An arginine just past a pair of prolines stood out at this site, lying in the loop between two helical surfaces of the target, a Eubacteriales protein annotated as an immunoglobulin. Its partner was a 92-residue minibinder. All structures and binding changes described here were computed, not measured.

Target sequence: MTLTKVEQETIVLFNEAEATASVYTHNAALQRILLELCQSHPAQASRTEDNRHGGLTFEIPKKWVKIAPPRALSEAQKKVLEDMNRRNQERRK

Starting binder: SEEDFELYFYYDEDGNEYLILYEKTLDSPATDEDIENAIARFEERTGIKVSSEPEEYEGVTYVIIESGDMIYVIMFEGNEILVLAQEAAENN

Structure prediction before any mutation:
């Protein structure tokens, strides 16, 4: 069974009593980084579940969760990202 | 350190998604040593060896790294260091 894009969610869940947060995600970049953090910080981060349909669940310290306004990039930085994205799209040929 | 981890998305004007993996503002413009240290940090954190040569565009020094199903860029502009990732494009 293949999940739709809407069903491929990322959910961060925590409460006011516990020091950890649960992160469920289908996002490949986030999964890769969280798996790397589990390797480098095993006392603080772990993978807790694999739903076997592309979703992974992790437990991490709440203090690692940051919510901020969108980062403003300089025009030069934006052009660098455009170059990276163009190279990425050209790889599909 | 844990304070160096910022995990959030950036969407450009065309809707392309990037994950911002790391950002830092130095007290002064980045030196060659700062650049070398940032690359070493990336290699240590990801396990990916950076073999690409740095490129320059209008005051931004950057390195693009392709590894598996991800593409990364490490950017240096003035006193700012940014690392972003994008999922590698693929055909159906």
């Amino acid at each position: 069974m293949t999940l739709t894009k809407v069903e491929q969610e990322t959910i961060v869940l925590f409460n006011e009593a516990e020091a950890t947060a649960s992160v469920y995600t289908h996002n490949a970049a986030l999964q890769r980084i969280l798996l790397e953090l589990c390797q480098s910080h095993p006392a603080q981060a772990s993978r807790t579940e694999d739903n076997r349909h592309g979703g992974l669940t992790f437990e991490i310290p709440k203090k690692w969760v940051k919510i901020a306004p969108p980062r403003a990039l300089s025009e030069a930085q934006k052009k660098v990202l455009e170059d990276m994205n163009r190279r990425n799209q050209e790889r599909r040929k | 350190s844990e304070e160096d981890f910022e995990l959030y998305f950036y969407y450009d004007e065309d809707g392309n998604e990037y994950l911002i993996l790391y950002e830092k503002t130095l007290d002064s413009p980045a030196t060659d040593e700062d650049i070398e240290n940032a690359i070493a940090r990336f290699e240590e954190r990801t396990g990916i060896k950076v073999s690409s040569e740095p490129e320059e565009y209008e005051g931004v020094t950057y390195v693009i790294i392709e590894s598996g199903d991800m593409i990364y860029v490490i950017m240096f502009e003035g006193n700012e260091i940014l690392v972003l990732a994008q999922e590698a494009a693929e055909n159906n």

In the starting model, the binder surrounded that arginine, Arg71, with acidic and nonpolar side chains. It also covered an early target helix around Ile33 and a later one around Met84. This binder was the first running best, and mutations were carried forward only when they improved the prediction.

The first design combined Glu2Asp+Tyr57Leu. Binder Glu2, in a loop, had no lasting target contact, while Tyr57, in strand 3, lay against target Ala76 and Lys79. Carrying both mutations, the binder was predicted to bind about as well as before. Leu57 met target Lys79 and Val80, and binder Glu58 gained a salt bridge to Lys79, so the ring seemed replaceable.

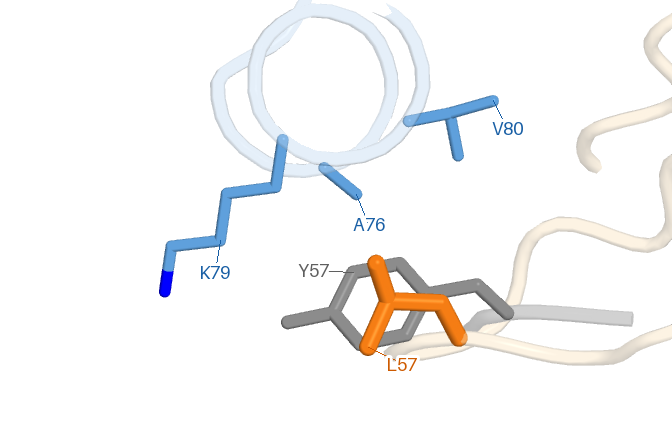
Tyr57Leu beside target Ala76, Lys79 and Val80, with the old side chain gray, the new one orange and target residues blue. The close-ups each come from a single predicted structure, whose polar contacts are dashed; some don't hold up in repeat predictions, and the text doesn't count them.

Glu58Lys+Glu90Arg reversed two loop charges that only grazed target Ala76 and Arg92, respectively. With this pair, the modelled hold on the target was essentially unchanged. The new side chains remained just as peripheral, probably too loosely engaged for their charges to matter.

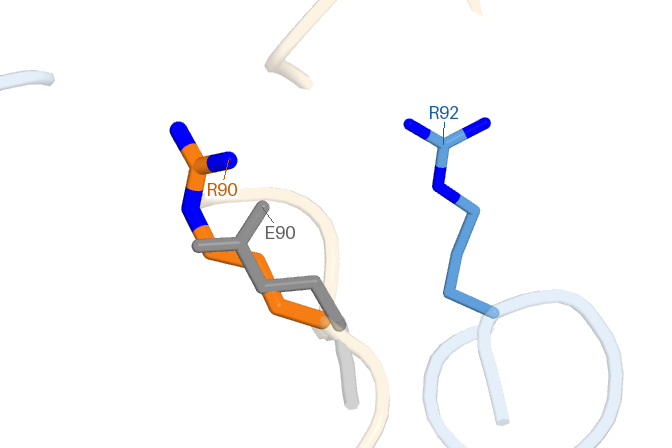
Glu90Arg near target Arg92.

Phe5Ile+Ser52Gly also altered loops. Binder Phe5 rested on target Leu37 and His41, whereas Ser52 had no regular partner. What the pair produced was much the same predicted binding. Ile5 kept both contacts, suggesting that this patch did not require an aromatic ring.

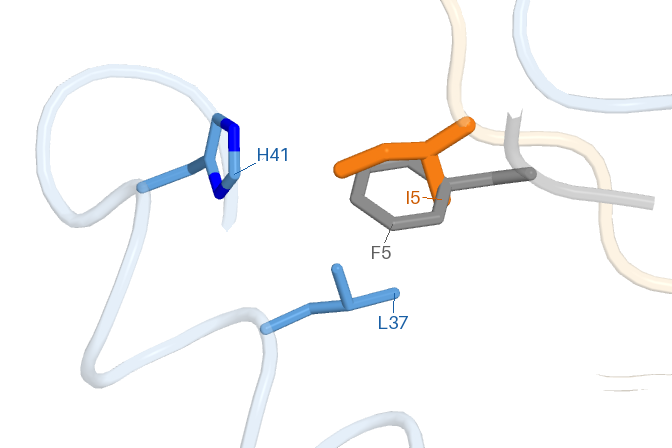
Phe5Ile against target Leu37 and His41.

Glu77Asp+Glu90Asp shortened two acids. Binder Glu77, in strand 5, hydrogen-bonded to target Ser74 and Gln77, and Glu90 brushed target Arg92. Our model estimated that the mutations did not appreciably change binding. Asp77 kept the bond to Gln77 but lost the one to Ser74, which appeared dispensable.

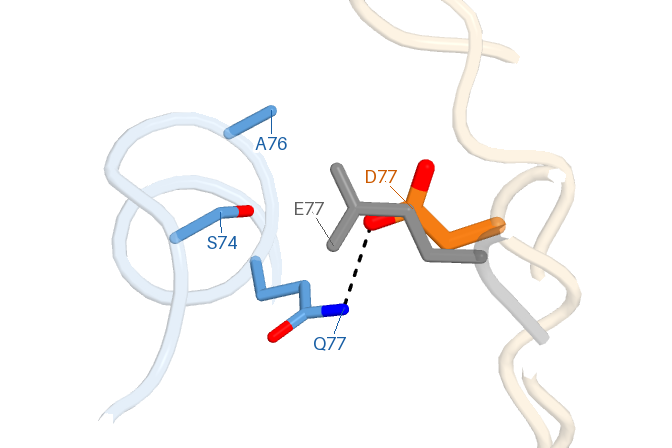
Glu77Asp with target Ser74, Ala76 and Gln77.

Glu6Leu+Glu23Asp changed two salt-bridging residues: binder Glu6, in a loop, paired with target Lys66, and Glu23, in strand 2, with target Arg71. Carrying these mutations, the binder improved in predicted binding and became the running best. Leu6 gave up its salt bridge but still lay along Lys66, Asp23 kept its pairing with Arg71, and binder Asp69 settled against target Arg32. Leucine may have suited the lysine's hydrocarbon stem, or the shorter acid may have paired with less loss of freedom, but neither mutation was tested alone.

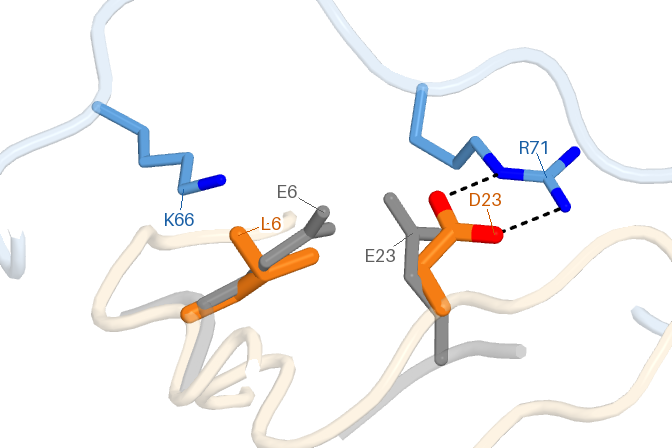
Glu6Leu+Glu23Asp with target Lys66 and Arg71.

Next came Tyr18Pro+Ala88Phe. Binder Tyr18, in strand 2, lay against target Leu81 and Met84 and hydrogen-bonded to the Leu81 backbone; loop residue Ala88 scarcely reached target Asn88 and Arg91. With this pair, the predicted hold loosened greatly. Phe88 engaged target Asn88, Arg91 and Arg92, but Pro18 only skimmed Leu81, and binder Phe9 and Ile20 lost contacts too. Proline lacks the amide hydrogen used in strand pairing, so a disturbed sheet was a plausible cause, although Phe88 could have contributed.

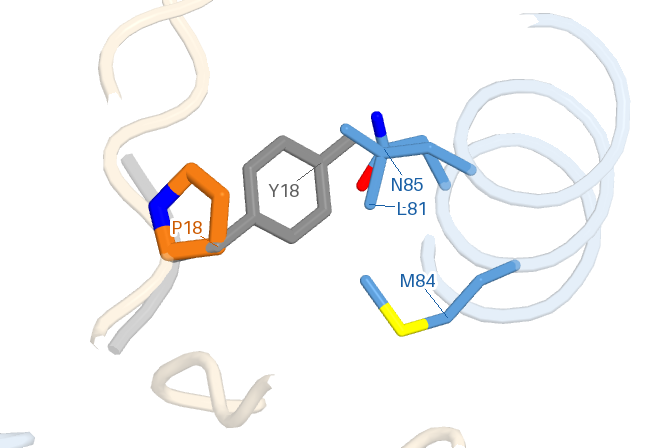
Tyr18Pro with target Leu81, Met84 and Asn85.

In Glu3Ser+Leu84Met, the binder's loop glutamate had been at the fringe of target His41, and its strand 6 leucine against target Leu81. What these mutations produced in the model was practically unaltered binding. Ser3 grazed target Lys66, and the methionine still covered Leu81, apparently an adequate nonpolar substitute even though binder Tyr18 lost its hydrogen bond.

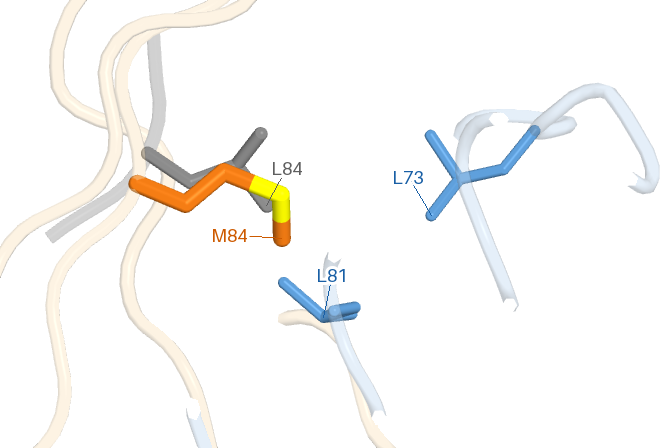
Leu84Met with target Leu73 and Leu81.

Glu66Ala+Glu77Arg replaced a strand 4 acid that formed a salt bridge with target Arg91, and the acid bonded to target Ser74 and Gln77. Our model estimated that binding stayed about level. Ala66 still touched Arg91, which gained a hydrogen bond to the backbone of binder Gly68, while Arg77 bonded to Ser74 and leaned on Gln77. These polar contacts seemed readily exchanged for others.

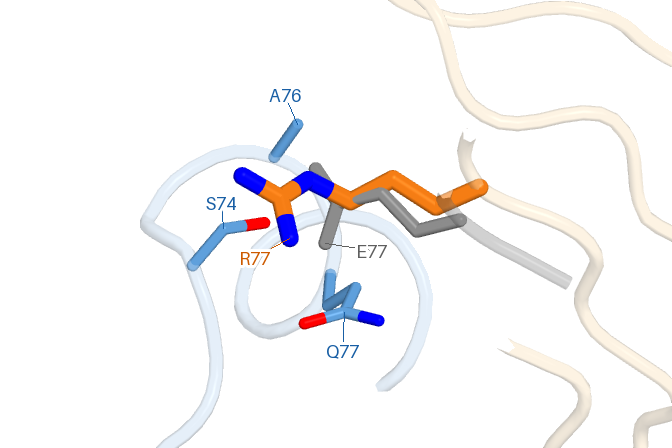
Glu77Arg with target Ser74, Ala76 and Gln77.

Glu90Pro changed a residue in the binder's tail that made glancing contact with target Arg92. Carrying it, the binder roughly matched the running best in predicted binding. Pro90 only brushed target Arg91 and Arg92, and presumably had little structure to disrupt there.

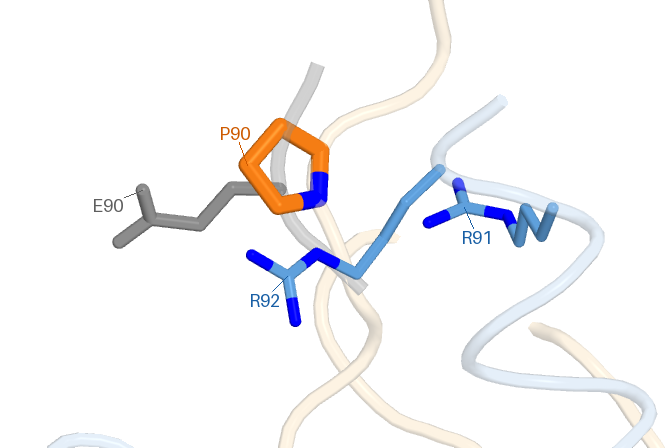
Glu90Pro near target Arg91 and Arg92.

Leu7Asp put an acid in place of a loop leucine that rested on target Leu30. With it, the computed hold loosened. Asp7 found no stable partner, and binder Asp69 and Met70 lost their contacts with target Arg32. A short, charged side chain probably could not shed its water favorably beside this nonpolar surface.

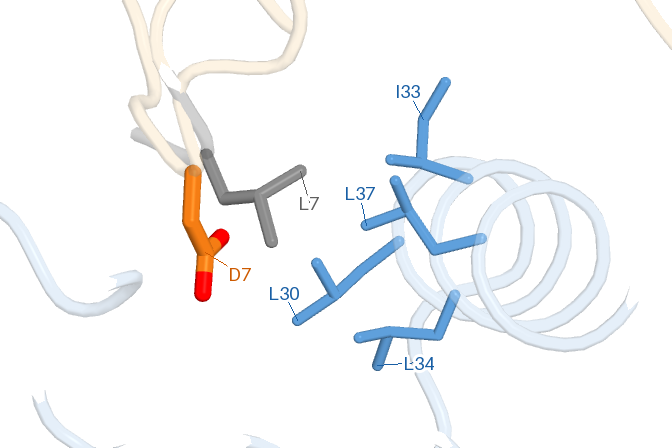
Leu7Asp with target Leu30, Ile33, Leu34 and Leu37.

Thr46Tyr+Ile71Trp introduced two aromatics. Binder Thr46, in helix 1, had no persistent target contact, while Ile71, in strand 5, touched target Met84 and Asn88. What the pair produced was tighter predicted binding, and it joined the running best. Tyr46 reached target Ile33 and Leu37, and neighboring binder Arg45 engaged target Leu37 and Ser40. Trp71 kept the isoleucine's partners, added target Arg87 and hydrogen-bonded to Asn88. Broader coverage of the two target helices likely helped, though the share of each mutation was unknown.

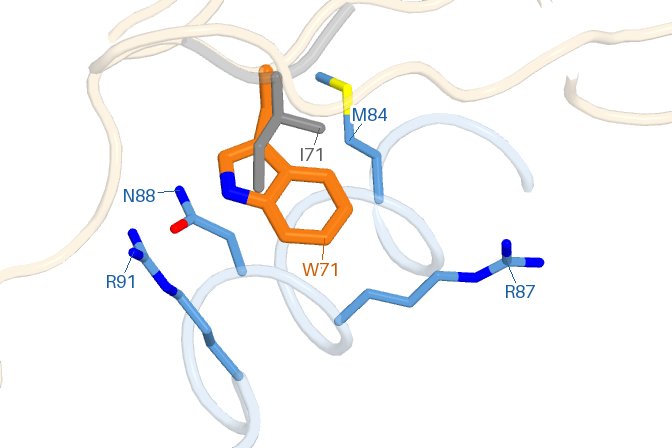
Ile71Trp with target Met84, Arg87, Asn88 and Arg91.

Tyr57Glu removed the strand 3 ring that now lay across target Ala76, Lys79 and Val80. Our model estimated that this made little difference to binding. Like leucine earlier, Glu57 touched Lys79 and Val80 while binder Glu58 formed a salt bridge with Lys79, perhaps offsetting the lost packing.

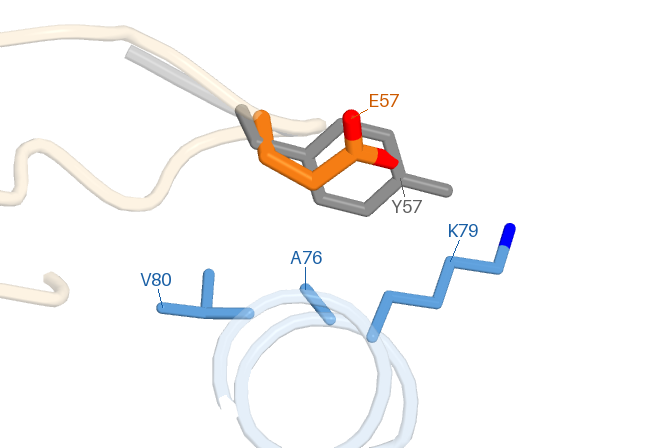
Tyr57Glu with target Ala76, Lys79 and Val80.

Leu7Arg replaced the loop leucine, which by then only skimmed target Ile33, Leu34 and Trp64. Carrying it, the binder was impaired in predicted binding relative to the running best. Arg7 did lie against Ile33, but binder Phe5, Asp23 and Arg45 lost packing against target Trp64, Arg71 and Leu37, respectively. Since both charges had fared poorly here, the position appeared to prefer a nonpolar residue, possibly to keep the surrounding interface seated.

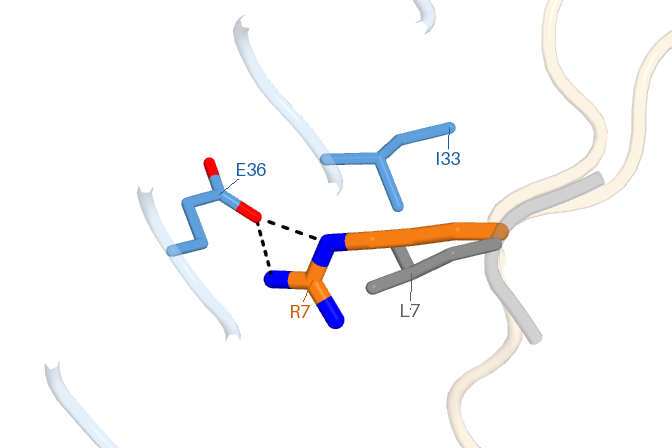
Leu7Arg near target Ile33 and Glu36, with the old binder superimposed on the new pose.

Phe9Val+Ile64Phe shrank one side chain and enlarged another. Binder Phe9, in strand 1, covered target Asn27 and Leu30, and Ile64, in strand 4, met target Met84 and Arg87. With these mutations, the modelled hold became far weaker. Val9 made no sustained contact, whereas Phe64 added target Val80 and Asp83; binder Arg45 also let go of target Leu37 and Ser40. Losing the first ring, crowding by the second, or both could have been responsible.

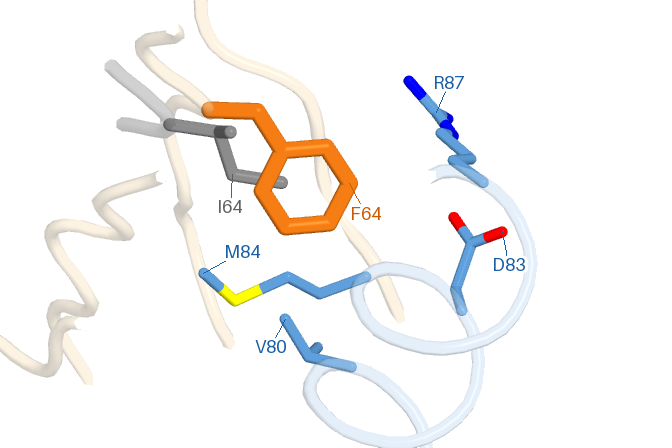
Ile64Phe with target Val80, Asp83, Met84 and Arg87.

Asp23Glu+Met70Gln lengthened the acid paired with target Arg71 and replaced a strand 5 methionine spanning target Ala29, Arg32 and Ile33. What this produced was weaker predicted binding. Glu23 formed salt bridges with target Lys66 and Arg71, but Gln70 retained only Arg32. A polar amide probably suited Ala29 and Ile33 poorly, although the design also reversed part of an earlier favorable pair.

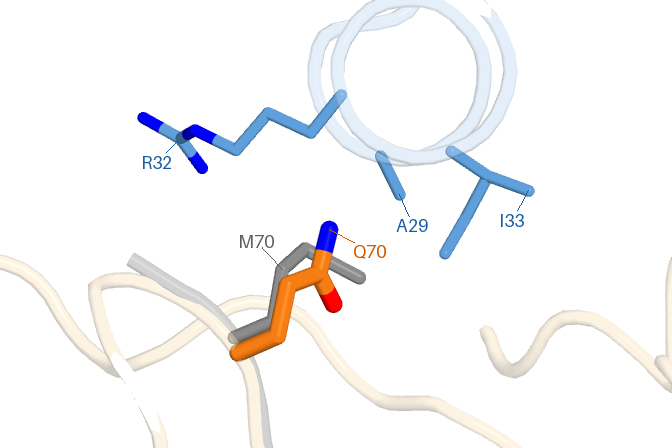
Met70Gln with target Ala29, Arg32 and Ile33.

Phe5Pro changed the loop residue then resting on target Leu37, His41 and Trp64. Our model estimated that it boosted binding greatly, making this design the running best. Pro5 kept the same partners, binder Asp4 came against Trp64, and binder Leu7 formed a backbone-to-backbone hydrogen bond with that tryptophan. Binder Tyr10 also reached target Arg71. Isoleucine here had been neutral in an earlier paired design, so the likely advantage was proline's restricted backbone, holding the loop in a shape suited to the target.

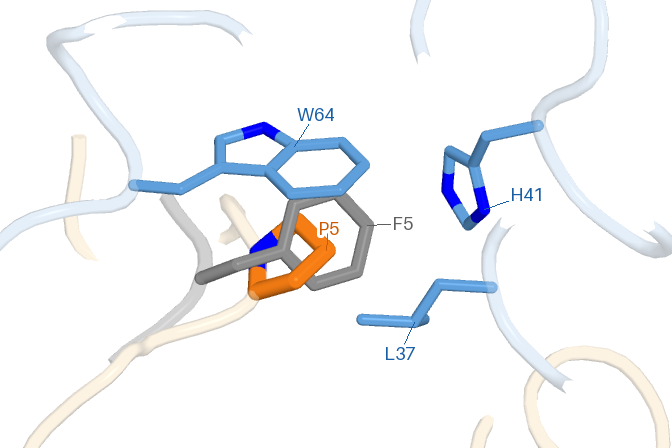
Phe5Pro with target Leu37, His41 and Trp64.

That design was the best overall. It carried Phe5Pro+Glu6Leu+Glu23Asp+Thr46Tyr+Ile71Trp and was predicted to bind far better than the start, with a confidently modelled interface.

Final binder: SEEDPLLYFYYDEDGNEYLILYDKTLDSPATDEDIENAIARFEERYGIKVSSEPEEYEGVTYVIIESGDMWYVIMFEGNEILVLAQEAAENN

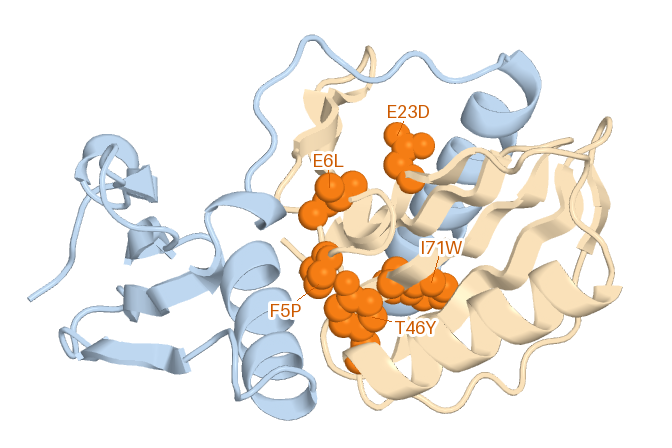
The whole final complex, with the target pale blue, the binder pale orange and side chains that differ from the start as orange spheres.

Taken together, the predictions favored broad nonpolar coverage of both target helices. Around target Ala29, Leu30, Ile33 and Leu37, that meant leucine at binder position 7 and, judging from paired mutations, aromatics at 9 and 46 and methionine at 70. Along target Leu81 to Asn88, the favored binder had tyrosine at 18, isoleucine at 64 and tryptophan at 71, again on paired evidence. The clearest single gain was proline at binder position 5, beside target Trp64, in a design that also set leucine at 6 against target Lys66 and aspartate at 23 against target Arg71.

The predictions disfavored either charge at binder position 7, as well as designs that put proline in strand 2, made position 70 polar, or combined a smaller residue at 9 with a larger one at 64. Binder positions 57, 77 and 90 accepted varied side chains with little predicted effect.